Side-chain changes in a minibinder designed against copper resistance protein C

The target is copper resistance protein C from Salinimonas, or possibly one domain of it: MKYRRLILSASVVLASLTAQPVFSHSQMNLNESQPASNAMLMSAPEKLSLTFSESVRLTNVTLTNKDGKEIDFGFAPAFDKSADFEWKLPALAPDTYKVSYVVMSDDGHKMTGKYSFMVH

The starting design is a helical minibinder of 89 residues: NEGETGEERQEREERVVAELTPYMEATFKMMDALEAGKKVTLRKLRKLRRKIRRKLRQNPHSRQAKRFAKFFKKAYRKLKRLIKAQQAQ

Structure prediction before any mutation:
Amino acid sequence: MKYRRLILSASVVLASLTAQPVFSHSQMNLNESQPASNAMLMSAPEKLSLTFSESVRLTNVTLTNKDGKEIDFGFAPAFDKSADFEWKLPALAPDTYKVSYVVMSDDGHKMTGKYSFMVH
Amino acid sequence: NEGETGEERQEREERVVAELTPYMEATFKMMDALEAGKKVTLRKLRKLRRKIRRKLRQNPHSRQAKRFAKFFKKAYRKLKRLIKAQQAQ
Repeated sequence: MKYRRLILSASVVLASLTAQPVFSHSQMNLNESQPASNAMLMSAPEKLSLTFSESVRLTNVTLTNKDGKEIDFGFAPAFDKSADFEWKLPALAPDTYKVSYVVMSDDGHKMTGKYSFMVH
Repeated sequence: NEGETGEERQEREERVVAELTPYMEATFKMMDALEAGKKVTLRKLRKLRRKIRRKLRQNPHSRQAKRFAKFFKKAYRKLKRLIKAQQAQ
């Protein structure tokens, strides 16, 4: 039976040739934020939200104005993973704001990122 | 800090985050090990706490260090409880 022999042989060869890149499923990319990166807002945003490509351990988020003053919005790292994070913001004055974040995977990989938005 | 610009403060806080991240990783690894049924001792937990306290003392005016301290206070209580439960088995 040609199909049955090919499946067995092909499975072994294909398993070798198609060996998964180690960790191809662990991508901790920031898919979306509100405010969006480089957004120019005409009014102060009410919320900060981050959406990642998969569930992550979000270990740090900071929000600073152009002078480097940190804005306290109640961030605290959680023990459980999530793909979606949201916080209510205090009233933001007109300024340029930088968001910096650190995420960590189960296998110990760390990723950091930064982006900015402006409030008019 | 005296004479520190806002940009210098931001850079210092970013360095504090980078310094403390390995300790947050160690904390999570210890928690994951306990949940996987691996043995973790109170001595190992207290050693981690001493290292963390030393790093926090090096950054007494850091908002990021204060945030980490609050996180680790909660984590320490959880880890201690898990270790004691493991010892009772």

The site spans target strands bearing Arg57, Thr59, Asn60, Met104, Lys110 and Lys114, and loops bearing Gly68, Glu70, Pro77 and Phe79. The binder meets it with helices 1 and 3. All structures and binding effects described here are computed, and however reasonable they seem, none has been measured. Each candidate is made from the current lead, initially the starting design, and compared with it.

The first candidate, Q64D, is expected to hurt badly. Gln64 in binder helix 3 hydrogen-bonds to target Glu70, whereas the aspartate variant cannot be placed on the target with confidence. A negative charge beside that glutamate is a likely cause.

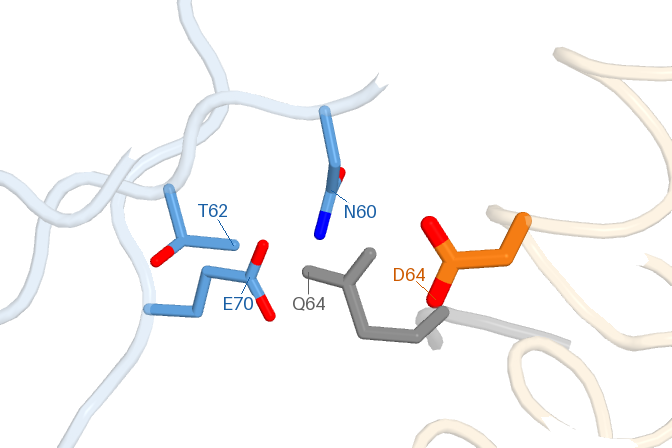
Q64D with target Asn60, Thr62 and Glu70; in close-ups the old side chain is gray, the new one orange and the target's residues blue. The close-ups each come from a single predicted structure, whose polar contacts are dashed; some don't hold up in repeat predictions, and the text doesn't count them.

E14R, in helix 1, is computed to be unfavorable. Binder Glu14 forms a salt bridge with target Lys114, while arginine, with the same charge as that lysine, finds no lasting partner. The binder shifts, and its Arg67 loses a hydrogen bond to the backbone of target Val61.

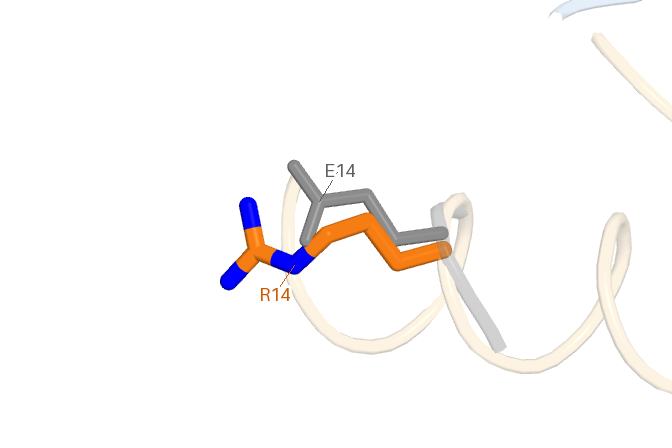
E14R, with the old binder laid onto the new pose and no target residue close enough to draw.

F28L is expected to hurt. Leucine at this helix 1 position lies against target Arg57, Phe79 and Met104, just as phenylalanine does. With the partners unchanged, the inference is that a broad, flat ring fits them better than a smaller branched chain.

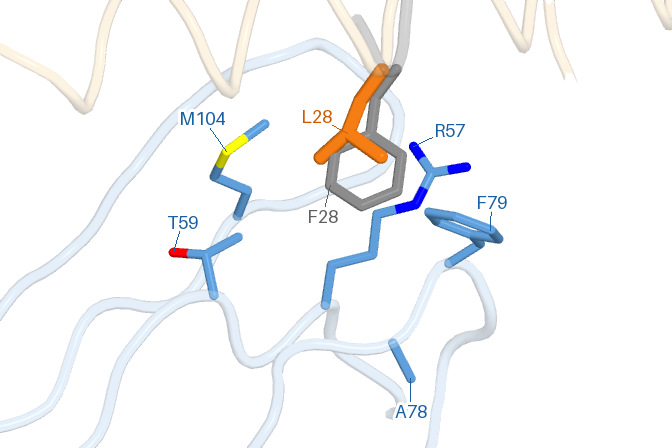
F28L with target Arg57, Thr59, Ala78, Phe79 and Met104.

Lengthening an acid in helix 1 through D32E is computed to be unfavorable. Binder Asp32 pairs with target Arg57, but the glutamate settles against target Asp106, exchanging an attraction for a probable repulsion. A new contact between binder Phe28 and target Thr59 does not make up the difference.

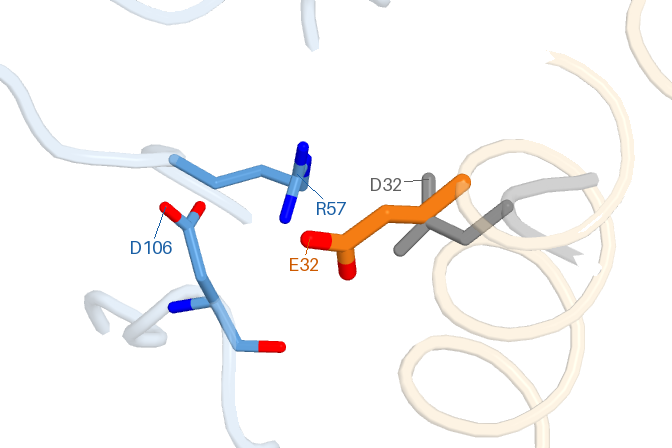
D32E with target Arg57 and Asp106.

F28Y is expected to help, and becomes the current lead. The ring stays against target Arg57 and Phe79, trades Met104 for Thr59, and now hydrogen-bonds to the backbone of target Ala78. Tyrosine probably suits the position because it adds a polar anchor without giving up aromatic packing. Binder Thr21 also comes to rest on target Lys110.

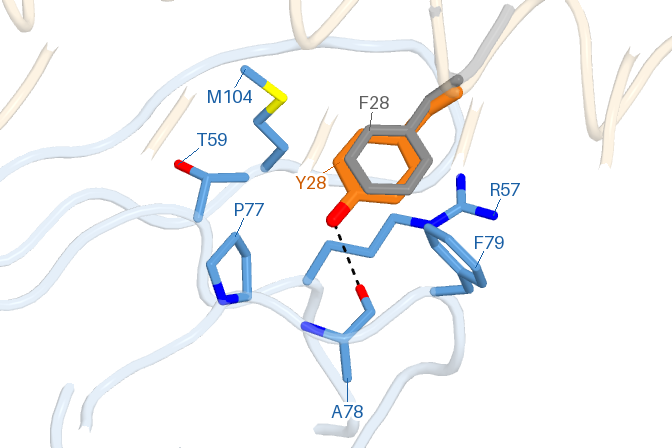
F28Y with target Arg57, Thr59, Pro77, Ala78, Phe79 and Met104.

Together, G6S and F71L are computed to be strongly unfavorable. Gly6 in binder helix 1 only grazes target Asp67 and Gly68, while Phe71 in helix 3 lies on target Pro77 and Phe79. The variant has no reliable binding pose. Loss of the ring is the more obvious suspect, but the pair does not separate the two effects.

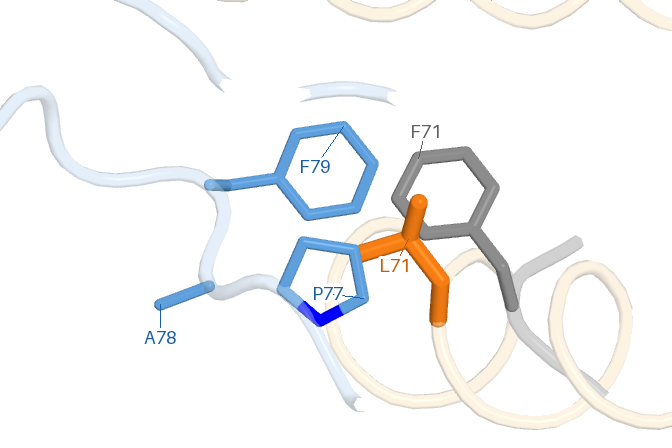
F71L with target Pro77, Ala78 and Phe79.

K74W is expected to hurt considerably. Lys74 in binder helix 3 hardly reaches target Phe79, and tryptophan packs against it. The contacts do not explain the loss, though they show that an added aromatic contact need not improve a design.

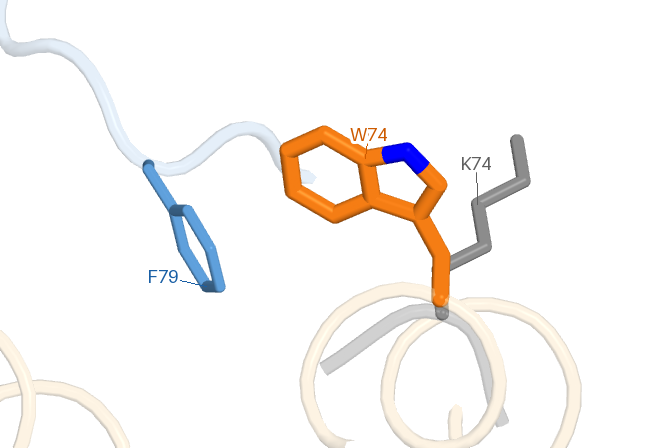
K74W with target Phe79.

On its own, F71M is computed to be highly unfavorable. Binder Phe71 rests on target Pro77 and Phe79, and with methionine no dependable pose emerges. Proline and phenylalanine both stack well with aromatic rings, which suggests that a flexible hydrophobic chain is an inadequate substitute here.

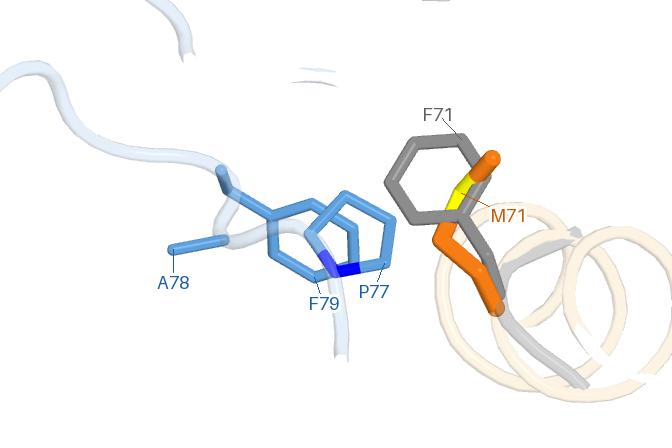
F71M laid onto the earlier design's pose, with target Pro77, Ala78 and Phe79.

M31F, in helix 1, is expected to hurt substantially. Both side chains touch target Phe79, but binder Arg67 loses its packing on target Phe75. The rigid ring may fit less easily than methionine and disturb the seating of the helices.

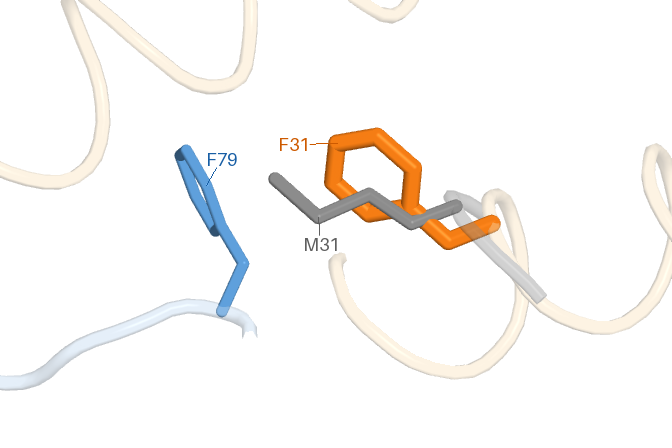
M31F with target Phe79.

For A75L, in helix 3, the computed effect is strongly unfavorable. Leucine keeps the alanine's contact with target Phe79, while binder Lys78 loses its own. The larger side chain plausibly holds this part of the helix away from the target loop.

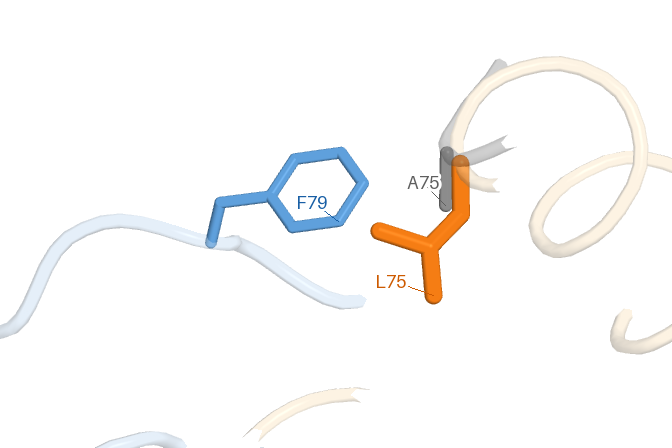
A75L with target Phe79.

T21H is computed to be favorable and joins Tyr28 in the current lead. In helix 1, histidine touches target Met104 and Lys110, as threonine does. Its ring may cover them more fully, but the contacts give no clear explanation. Indeed, binder Gln10, Tyr28 and Gln64 lose their respective contacts with target Gly68, Thr59 and Glu70.

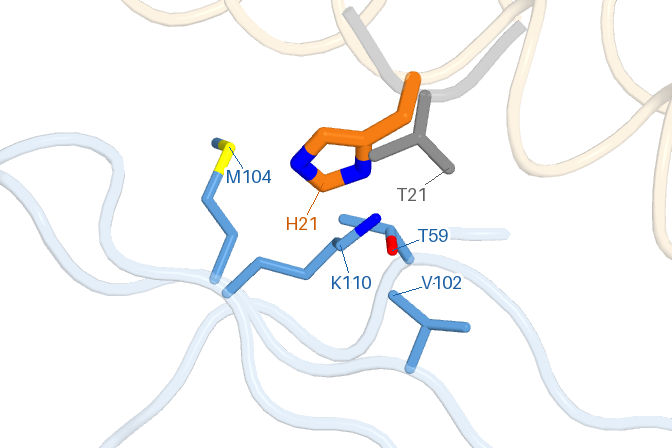
T21H with target Thr59, Val102, Met104 and Lys110.

Combining H21N with R67K is expected to hurt severely. Asparagine only brushes target Met104 and Lys110, where histidine packs. In helix 3, lysine keeps the salt bridge to target Glu70 but loses the arginine's hydrogen bonds to target Asn60 and the Val61 backbone, and its packing on Phe75. Binder Met24 and Tyr28 also lose packing. Either change could be responsible.

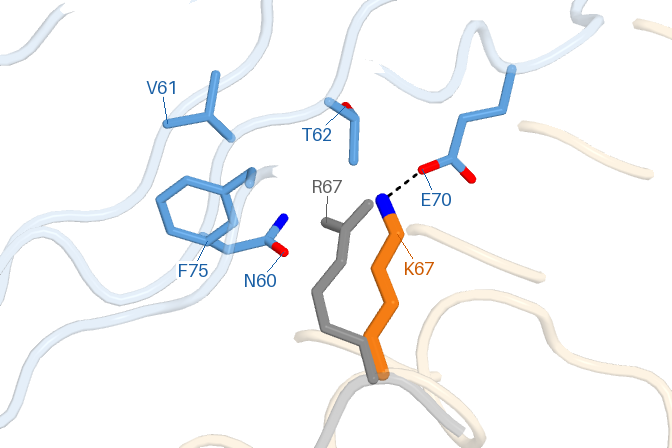
R67K with target Asn60, Val61, Thr62, Glu70 and Phe75.

The pair D32E and R63H is computed to be unfavorable. This time binder Glu32 retains the salt bridge to target Arg57. In helix 3, His63 packs on and hydrogen-bonds to target Glu70, replacing the arginine's salt bridge, and binder Gln64 regains its hydrogen bond there. Weaker charge pairing may contribute, but D32E is already expected to hurt alone.

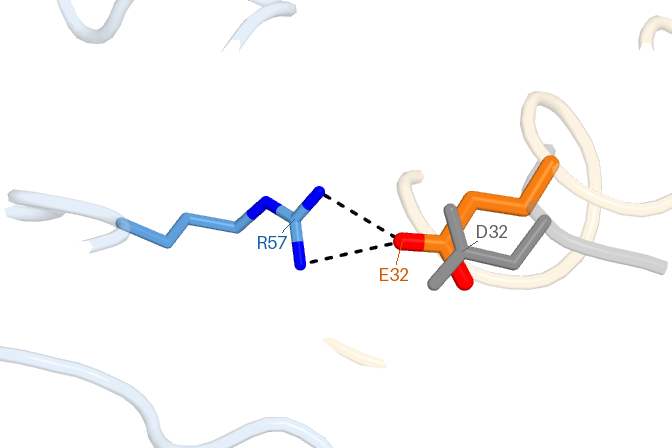
D32E with target Arg57.

E14V with F71I is expected to hurt greatly. Valine cannot form the salt bridge to target Lys114 and makes no persistent contact. The binder adopts a different pose, in which Ile71 leaves target Pro77 and lies against Arg57, Phe79 and Met104. Removing a charged anchor and a ring together leaves the share of each unknown.

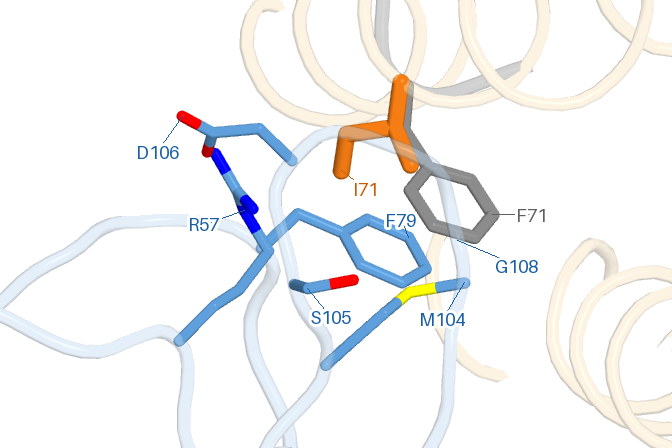
F71I, with the old binder laid onto the new pose, beside target Arg57, Phe79, Met104 and Asp106.

K29D and R63E are jointly computed to be unfavorable. Lys29 in binder helix 1 skims target Asp107, and binder Arg63 pairs with target Glu70. Neither replacement holds a contact. Both put negative charge near a target acid, a reasonable explanation that does not single out either change.

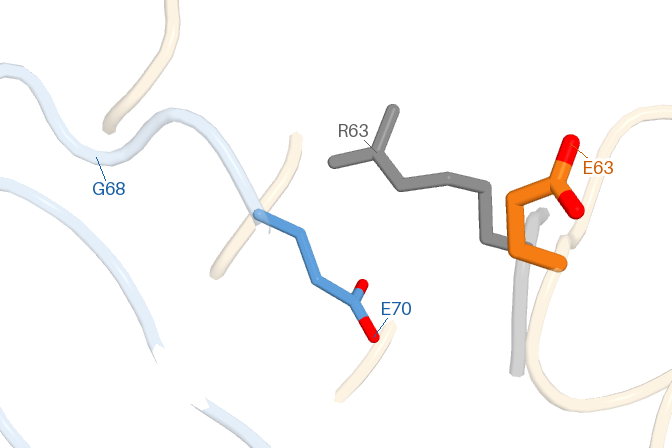
R63E with target Gly68 and Glu70.

Q10N with A18D, both in helix 1, is expected to help, and both enter the current lead. Gln10 only skirts target Thr64, Gly68 and Lys98, whereas the shorter asparagine packs on Gly68 and hydrogen-bonds to its backbone. Ala18 has no regular partner, but aspartate forms a salt bridge with target Lys110. Either new interaction, or both, may supply the gain.

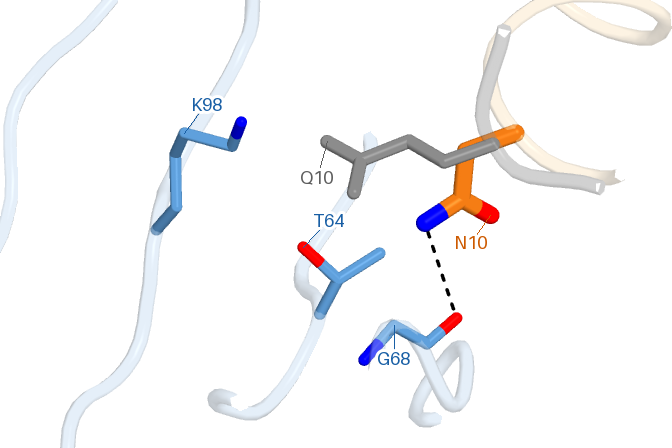
Q10N with target Thr64, Gly68 and Lys98.

F68K, in helix 3, is computed to be favorable and is carried forward. The phenylalanine makes no sustained target contact, while lysine packs on target Pro77 and hydrogen-bonds to Asn60. Its long chain and charged tip seem suited to this mixed surface. Binder His21 gains contact with target Thr59, although binder Arg67 gives up target Asn60 and Phe75.

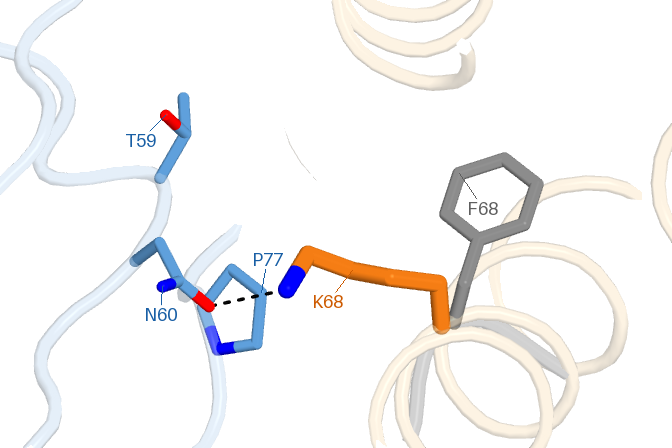
F68K with target Thr59, Asn60 and Pro77.

N10K together with F71L is expected to hurt badly. Binder Lys10 loses the asparagine's hold on target Gly68 and approaches the similarly charged target Lys98. Leu71 still touches target Pro77 and Phe79, but binder His21 leaves target Thr59. Charge repulsion and the missing ring could each contribute.

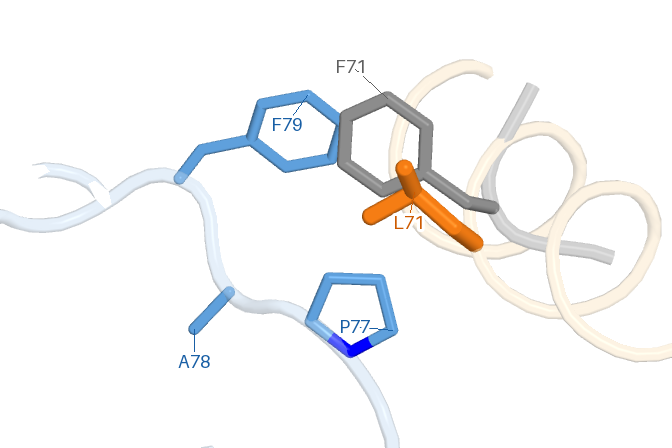
F71L with target Pro77, Ala78 and Phe79.

Y28D is computed to be strongly unfavorable. Binder Tyr28 lies against target Arg57, Phe79 and Met104 and hydrogen-bonds to the Ala78 backbone, whereas the aspartate variant has no trustworthy pose. Although an acid could in principle pair with that arginine, the result agrees with F28L in suggesting that this position needs a ring.

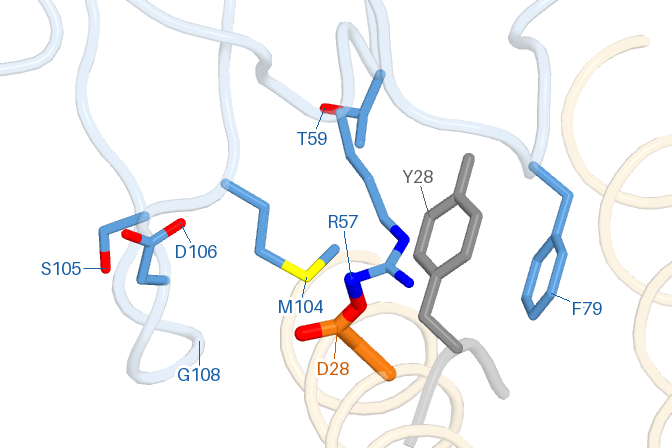
Y28D with target Arg57, Thr59, Phe79, Met104 and Asp106.

The best design overall carries Q10N, A18D, T21H, F28Y and F68K. It is predicted to be far better than the starting design, with a confidently modelled interface, although binder Glu35 sits near the like charge of target Asp80.

Its sequence is: NEGETGEERNEREERVVDELHPYMEATYKMMDALEAGKKVTLRKLRKLRRKIRRKLRQNPHSRQAKRKAKFFKKAYRKLKRLIKAQQAQ

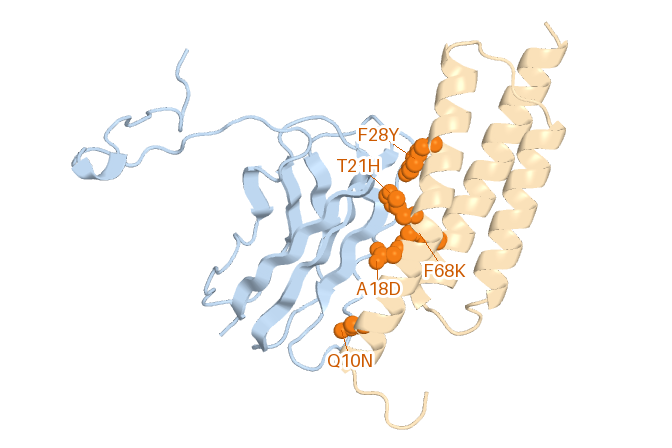
The final complex, with the target pale blue, the binder pale orange and side chains that differ from the start as orange spheres.

The predictions favor a binder that surrounds target Pro77 and Phe79 with closely fitted side chains. Binder position 28 does best with tyrosine, which both packs and reaches the target backbone, and position 71 with phenylalanine, although only the methionine replacement is tested there alone. Nearby, the binder's Met31, Lys74 and Ala75 are preferred to the bulkier residues tried. Histidine is favored at binder position 21, over target Thr59 and Lys110, and lysine at 68, reaching target Asn60.

Around this core, the predictions favor complementary charges: binder Glu14 for target Lys114, Asp32 for target Arg57, and Arg63 and Arg67 for target Glu70. Binder Asp18 for target Lys110 and Asn10 for the backbone of target Gly68 are supported as a pair. The changes to avoid are those that remove the rings at binder positions 28 and 71, add bulk around target Phe79, lengthen binder Asp32, or place a like charge near target Glu70 or Lys114.